The target was a MafI family immunity protein. The binding site lay on a largely helical surface that mixed charged and nonpolar side chains, and the binder was a 123-residue nanobody.

Target sequence: MMVLKIDESKLLTDMYSDEYFPNHLVDKLKSILLTACKEIESQKPKKLEELYTITCQATELINDLQGEFEESDSEIETVARDDIVSSFEYIATMYGFTNADLEELVATRDW

Starting nanobody: QVQLVESGGGLAKPGGSLRLSCVATGTFFSIIAMGWYRQAPGKDRELVAEIFLGGKTYYADSVKGRFTISRDDAKNAVYLQMSDLKSEDTAVYYCNILVVGRRGPRLSLADYWGQGTRVTVSS

Predicted structure:
Amino acid sequence: MMVLKIDESKLLTDMYSDEYFPNHLVDKLKSILLTACKEIESQKPKKLEELYTITCQATELINDLQGEFEESDSEIETVARDDIVSSFEYIATMYGFTNADLEELVATRDW
Amino acid sequence: QVQLVESGGGLAKPGGSLRLSCVATGTFFSIIAMGWYRQAPGKDRELVAEIFLGGKTYYADSVKGRFTISRDDAKNAVYLQMSDLKSEDTAVYYCNILVVGRRGPRLSLADYWGQGTRVTVSS
């Protein structure tokens, strides 16, 4: 039991419900988000800048998954982009950052 | 650098049980996913079971209800409990993990594979 504050069923719900995205790849993506949650709990950021460092590191790991989506005839496109950003917003809110800038949460994305 | 050591293979009779173990050692931030693949002689390697951070599991249809995957994060270990073994389960079983590791100044994803442990099921 590694991450306790997040309801995992609220993460990436649109991607899971869309067959365009292979479930096992969406699970890898969710595991990256959960790793970010573990980092937030460990580092206990007090400023938004500290939060953005964690979420941008997670975003860079998500960038690394793009090749796997492409190999499966999928891609991180508009539905996925919106779902990932909404999931980061949920995470930020649950950890007390209700004023996070959505573009800053994913500032390092290349999708 | 990460190393995987599998154990627990061997001979079993149809209907028997075996428990495979895989322990990861080395430097990494976290283990995103852990799994078992198998390869029978003359066949392609296939996914048997996978467990993700957070506990979600997947199983190949051919092993559902008979095999159980689990992970022990304190030991960085993954286990495959195999029950009701069949001759078609005969294969070399490989542990696989997906980790977050450091590559220079940034984090990146990396896969690691074990050397394999043989399971033979025969009368």

All structures and changes in binding described here came from computation, and none was measured. Numbering runs sequentially along each chain and follows no antibody scheme.

At the start, binder I32 in CDR1 rested against target S31. In CDR2, F52 lay over target D27 and K28, L53 met target L34 and T35, and K56 formed a salt bridge with target D27. In CDR3, L98 touched target K28, while V100, L107 and L109 together covered target Q57, L61, D64 and L65.

The I32F variant's predicted affinity for the target decreased sharply. The CDR1 isoleucine had sat against target S31, but with phenylalanine the nanobody could not be placed reliably. The ring may have been too bulky, though there were no trustworthy contacts to confirm this. The starting design remained the running best.

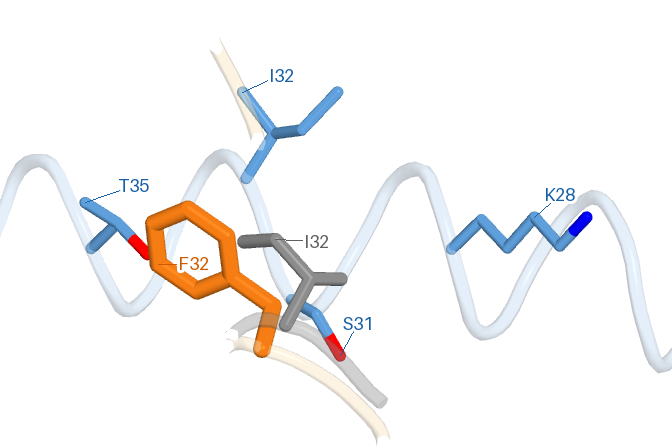
Binder I32F is overlaid on the earlier pose near target K28, S31, I32 and T35, with the old side chain gray, the new one orange and target residues blue. Here and below, any dashes link polar atoms that lie close in one sampled model; a bond that most other predictions lack is treated as absent in the text.

Introducing L53Y into CDR2 increased the binder's predicted affinity. Where leucine had touched target L34 and T35, tyrosine lay against target S31 and L34 and made a backbone hydrogen bond to S31. Elsewhere, binder L47 met target H24, and binder E50 gained a hydrogen bond to H24 and a salt bridge with target K28, although binder L107 left target Q57. The broad ring may have seated CDR2 better on the helix. L53Y was carried forward.

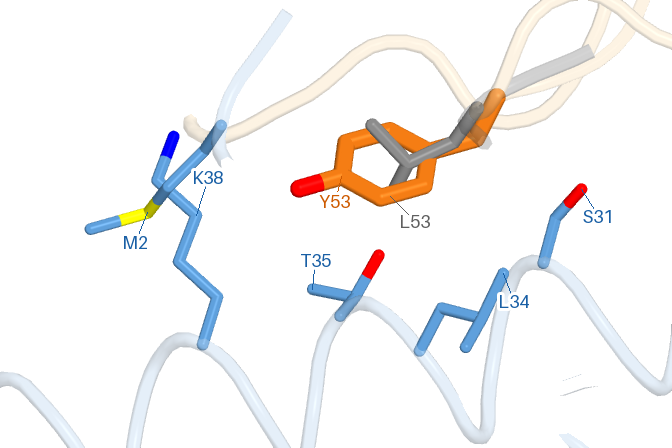
Binder L53Y is shown with target M2, S31, L34, T35 and K38.

In CDR3, S108W lowered predicted binding. Like the serine before it, tryptophan only grazed target L61 and D64, and binder I32 lost a backbone hydrogen bond to target S31. The added bulk apparently found nothing useful to cover, and serine stayed.

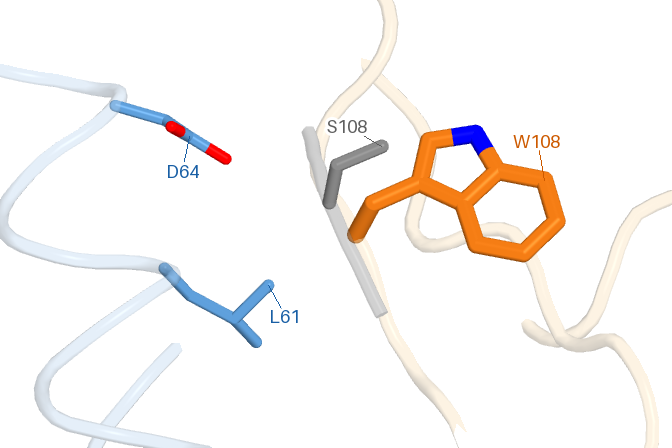
Binder S108W is shown with target L61 and D64.

Relative to the running best, F52G with D111P was predicted to bind worse. In CDR2, glycine gave up the ring's contacts with target H24, D27 and K28. In CDR3, proline removed a negative charge near target E68 but made no lasting contact. Binder I32 and Y53 also lost backbone hydrogen bonds to target S31. Losing the ring plausibly outweighed any relief of repulsion, but the substitutions were not separated, and neither was kept.

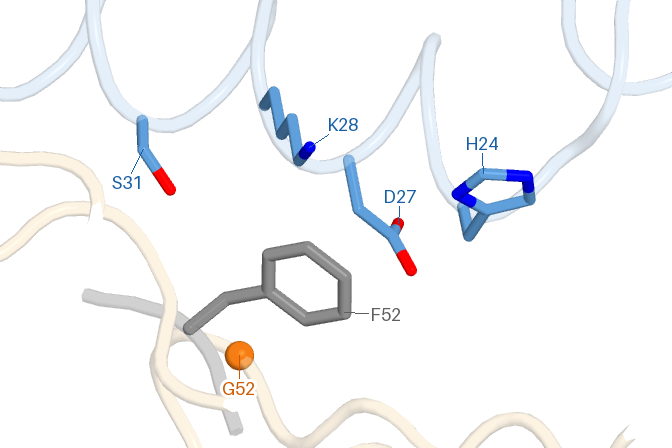
Binder F52G is shown with target H24, D27, K28 and S31.

What the S108R variant did to modelled binding was improve it. Serine had scarcely reached target D64, whereas arginine lay against it and formed a salt bridge. Neighbouring binder L107 gained a backbone hydrogen bond to target Q57. Given the tryptophan result, complementary charge probably mattered more than size. S108R joined the running best.

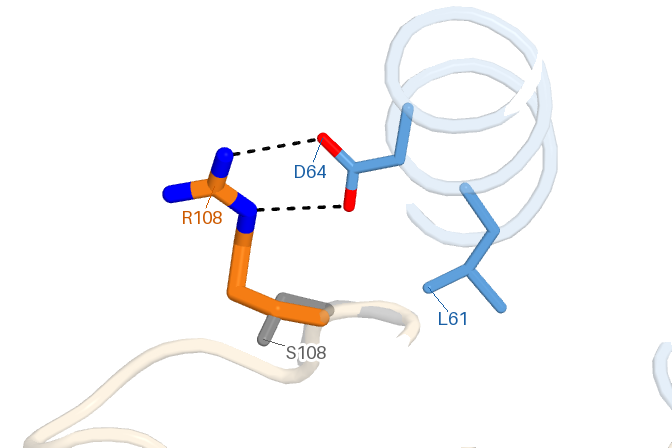
Binder S108R is shown with target L61 and D64.

Next came G54S with G101V, and predicted binding improved. In CDR2, glycine had brushed target M1, while serine lightly touched target M2, E8, K30, S31 and L34. Position 101 in CDR3 made no stable target contact before or after. These faint contacts did not explain the gain or show which substitution supplied it. Both were carried forward.

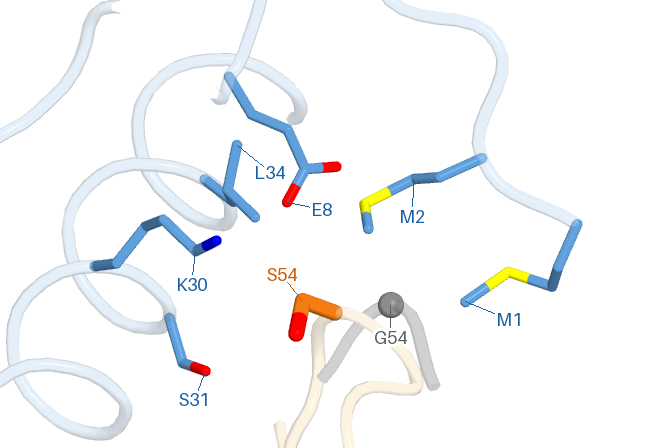
Binder G54S is shown with target M1, M2, E8, K30, S31 and L34.

With I32M and L98R together, computed affinity decreased steeply. Binder I32 had nestled against target K28, S31 and I32, and binder L98 against target K28, but the variant had no dependable binding pose. Arginine may have been repelled by that lysine, or methionine may have fitted poorly. Both were dropped.

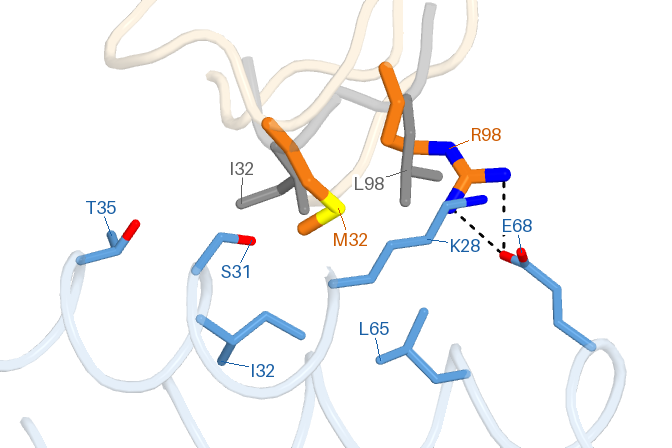
Binder I32M and L98R are shown with target K28, S31, I32, T35, L65 and E68.

Introducing R106H into CDR3 left predicted affinity about unchanged. Arginine had skimmed target Q57 and E60. Histidine formed a hydrogen bond to E60, but the backbone bond between binder L107 and target Q57 disappeared, perhaps cancelling the benefit. The running best retained arginine.

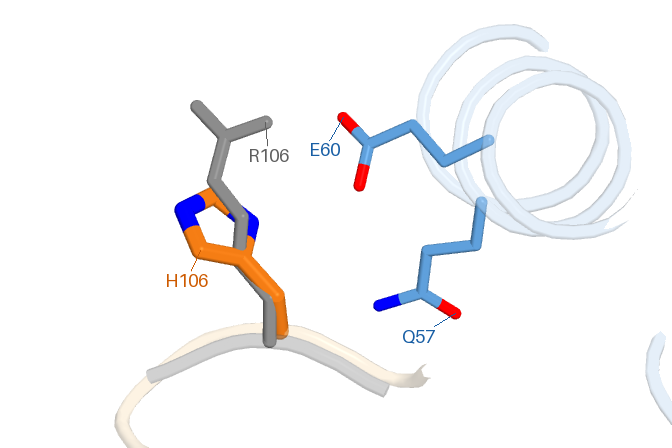
Binder R106H is shown with target Q57 and E60.

Back in CDR2, Y53I lowered modelled binding. Tyrosine by then spanned target M2, S31, L34 and T35, while isoleucine reached only target M1 and S31 and lacked the backbone hydrogen bond. Binder L107 also lost its bond to target Q57. The shorter, branched side chain seemed unable to cover the same surface, so tyrosine stayed.

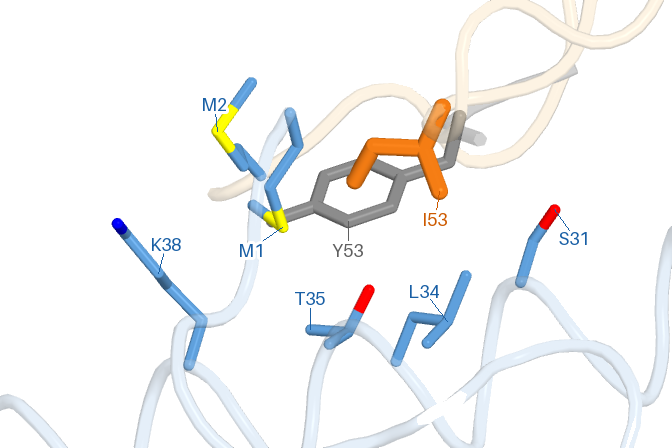
Binder Y53I is shown with target M1, M2, S31, L34 and T35.

Compared with the running best, L98F was expected to bind far worse. The CDR3 phenylalanine kept leucine's contact with target K28 and added target L65 and E68. However, binder A33 came away from K28, and binder L107 lost its backbone bond to target Q57. The ring may have gained its contacts by displacing other parts of the interface. It was not kept.

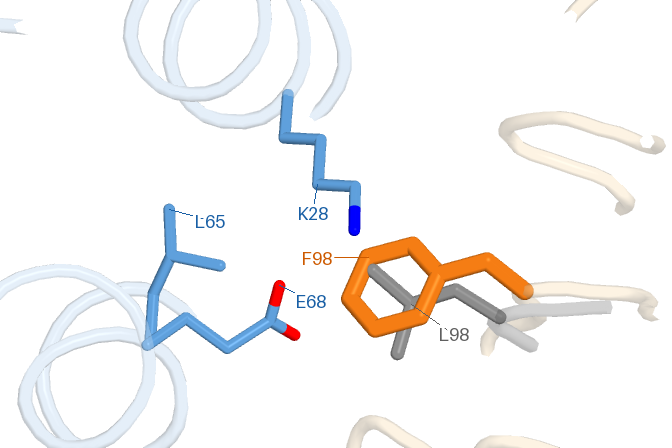
Binder L98F is shown with target K28, L65 and E68.

The combined effect of A33Q, E50H and L107Y was to reduce predicted binding. Glutamine in CDR1 only brushed target K28, where alanine had fitted closely. Histidine in CDR2 lost glutamate's hydrogen bond to target H24 and salt bridge with K28. Tyrosine in CDR3 still touched target Q57, but without the backbone bond. New contacts from binder S30 to target T35 and binder Y58 to target D27 apparently did not compensate. No single substitution could be blamed, and all were discarded.

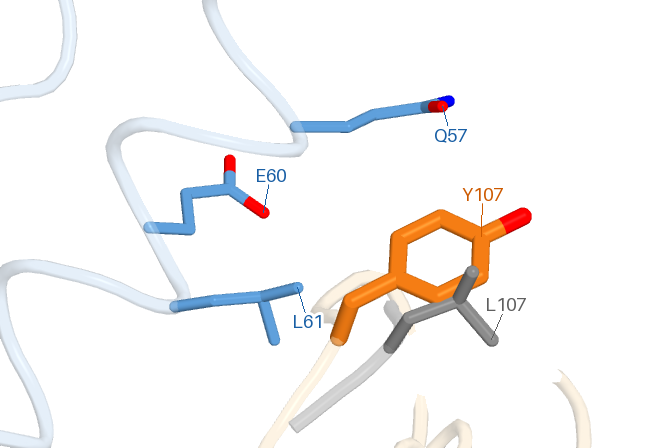
Binder L107Y is shown with target Q57, E60 and L61.

For S54V in CDR2, computed binding worsened greatly. Valine replaced serine's light contacts with a firmer one to target L34, and binder F29 reached target E39. However, adjacent binder Y53 lost its backbone hydrogen bond to target S31 and its contact with target T35. A branched, nonpolar neighbour probably disturbed the seating of that tyrosine. The running best was unchanged.

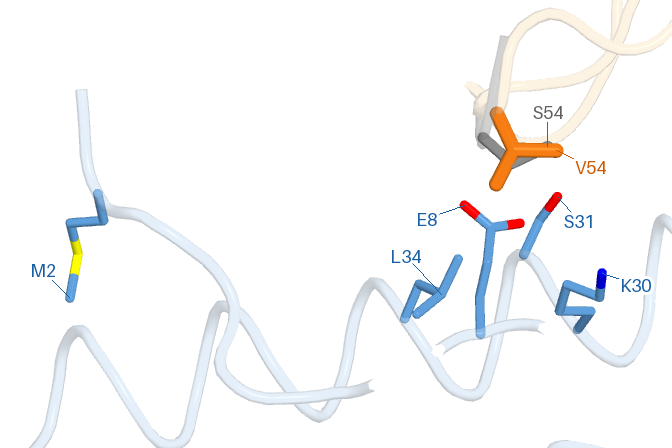
Binder S54V is shown with target M2, E8, K30, S31 and L34.

In the variant carrying F29L, S54D and K56S, predicted affinity increased. Where serine had touched only lightly, binder D54 lay against target E8 and L34 and formed a salt bridge with target K30, despite E8's nearby negative charge. K56S removed the CDR2 salt bridge with target D27, and binder L107 lost its backbone bond to target Q57. Position 29 in CDR1 had no lasting contact in either form. The new charge pair may have outweighed the losses, but it was never tested alone. All three substitutions were carried forward.

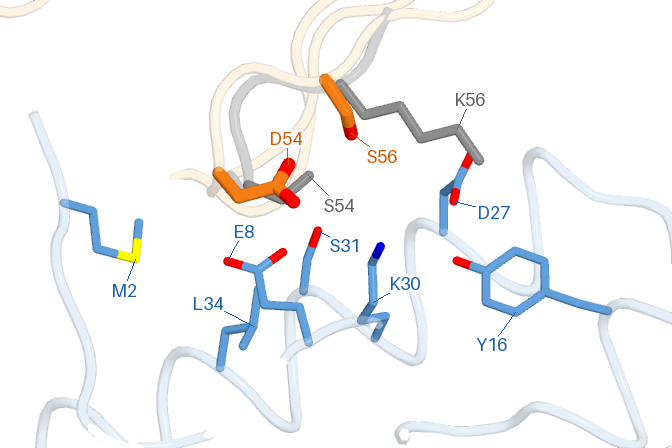
Binder S54D and K56S are shown with target E8, D27, K30 and L34.

Introducing Y53S into the binder decreased its predicted affinity. Serine made a hydrogen bond to target S31, and binder I32 gained a backbone bond there too. However, the ring's coverage of target M2, L34 and T35 was gone, and binder D54 parted from target E8. Hydrogen bonding seemed a poor replacement for that surface, and tyrosine was retained.

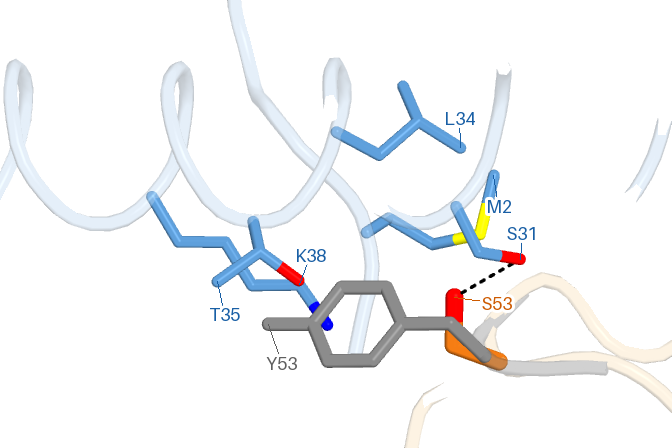
Binder Y53S is shown with target M2, S31, L34, T35 and K38.

Y53L, a return to the starting residue, lowered modelled binding substantially. Leucine touched target M2 and S31 but lacked tyrosine's backbone hydrogen bond and its reach to target L34 and T35. Binder D54 also came away from target E8 and L34, suggesting that the ring helped position its neighbour. The reversion was dropped.

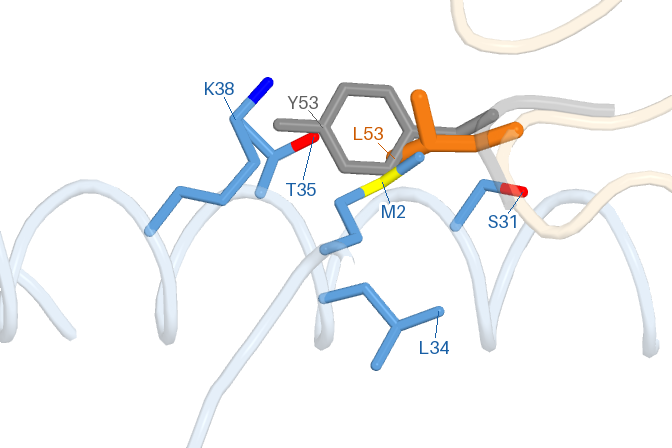
Binder Y53L is shown with target M2, S31, L34, T35 and K38.

Relative to the running best, the CDR3 combination V100I, R108Y and L109I was predicted to bind far worse. Binder I100 kept target L61 and added target I32 and T35. Binder Y108 lost the salt bridge with target D64 and merely grazed L61. Binder I109 met target I32, abandoning target L61, D64 and L65 and the backbone bond to D64. The nanobody shifted, gaining CDR1 contacts with target T35 and K38 while losing others with target H24, K28 and I32. Loosening the hold around D64 was a plausible cause, though individual effects were unresolved. None of these substitutions was kept.

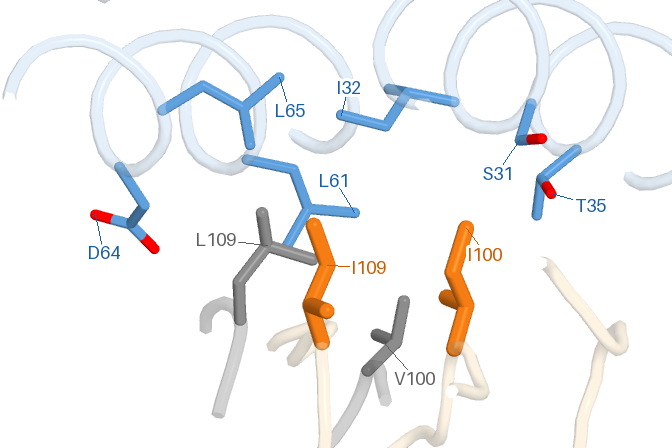
Binder L109I and V100I are shown with target I32, T35, L61, D64 and L65.

The best design overall carried F29L, L53Y, G54D, K56S, G101V and S108R. It was predicted to bind far better than the starting nanobody, with a confidently modelled interface.

Final nanobody: QVQLVESGGGLAKPGGSLRLSCVATGTFLSIIAMGWYRQAPGKDRELVAEIFYDGSTYYADSVKGRFTISRDDAKNAVYLQMSDLKSEDTAVYYCNILVVVRRGPRLRLADYWGQGTRVTVSS

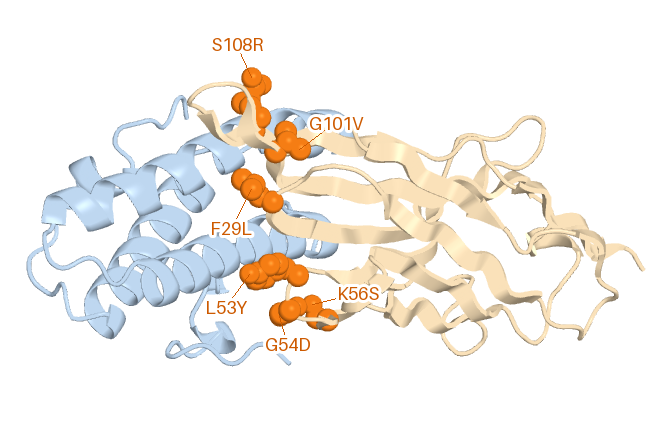
The whole final complex is shown with the target pale blue, the binder pale orange and side chains that differ from the start as orange spheres.

The predictions favored a binder that combined close packing with well-placed charges. In CDR2, that meant F52 over target H24, D27 and K28, and tyrosine at 53 across target M2, S31, L34 and T35, in preference to leucine, isoleucine or serine. In CDR3, it meant arginine at 108 paired with target D64, with nonpolar V100 and L109 against target L61. Acidic binder residues at 50 and 54 appeared to suit target K28 and K30, although that evidence came from combined substitutions. Around target K28, the predictions favored keeping the binder's aliphatic I32, A33 and L98. They argued against phenylalanine at binder positions 32 or 98, large aromatics at 108 and valine at 54, and against gaining new contacts at the expense of the central ones.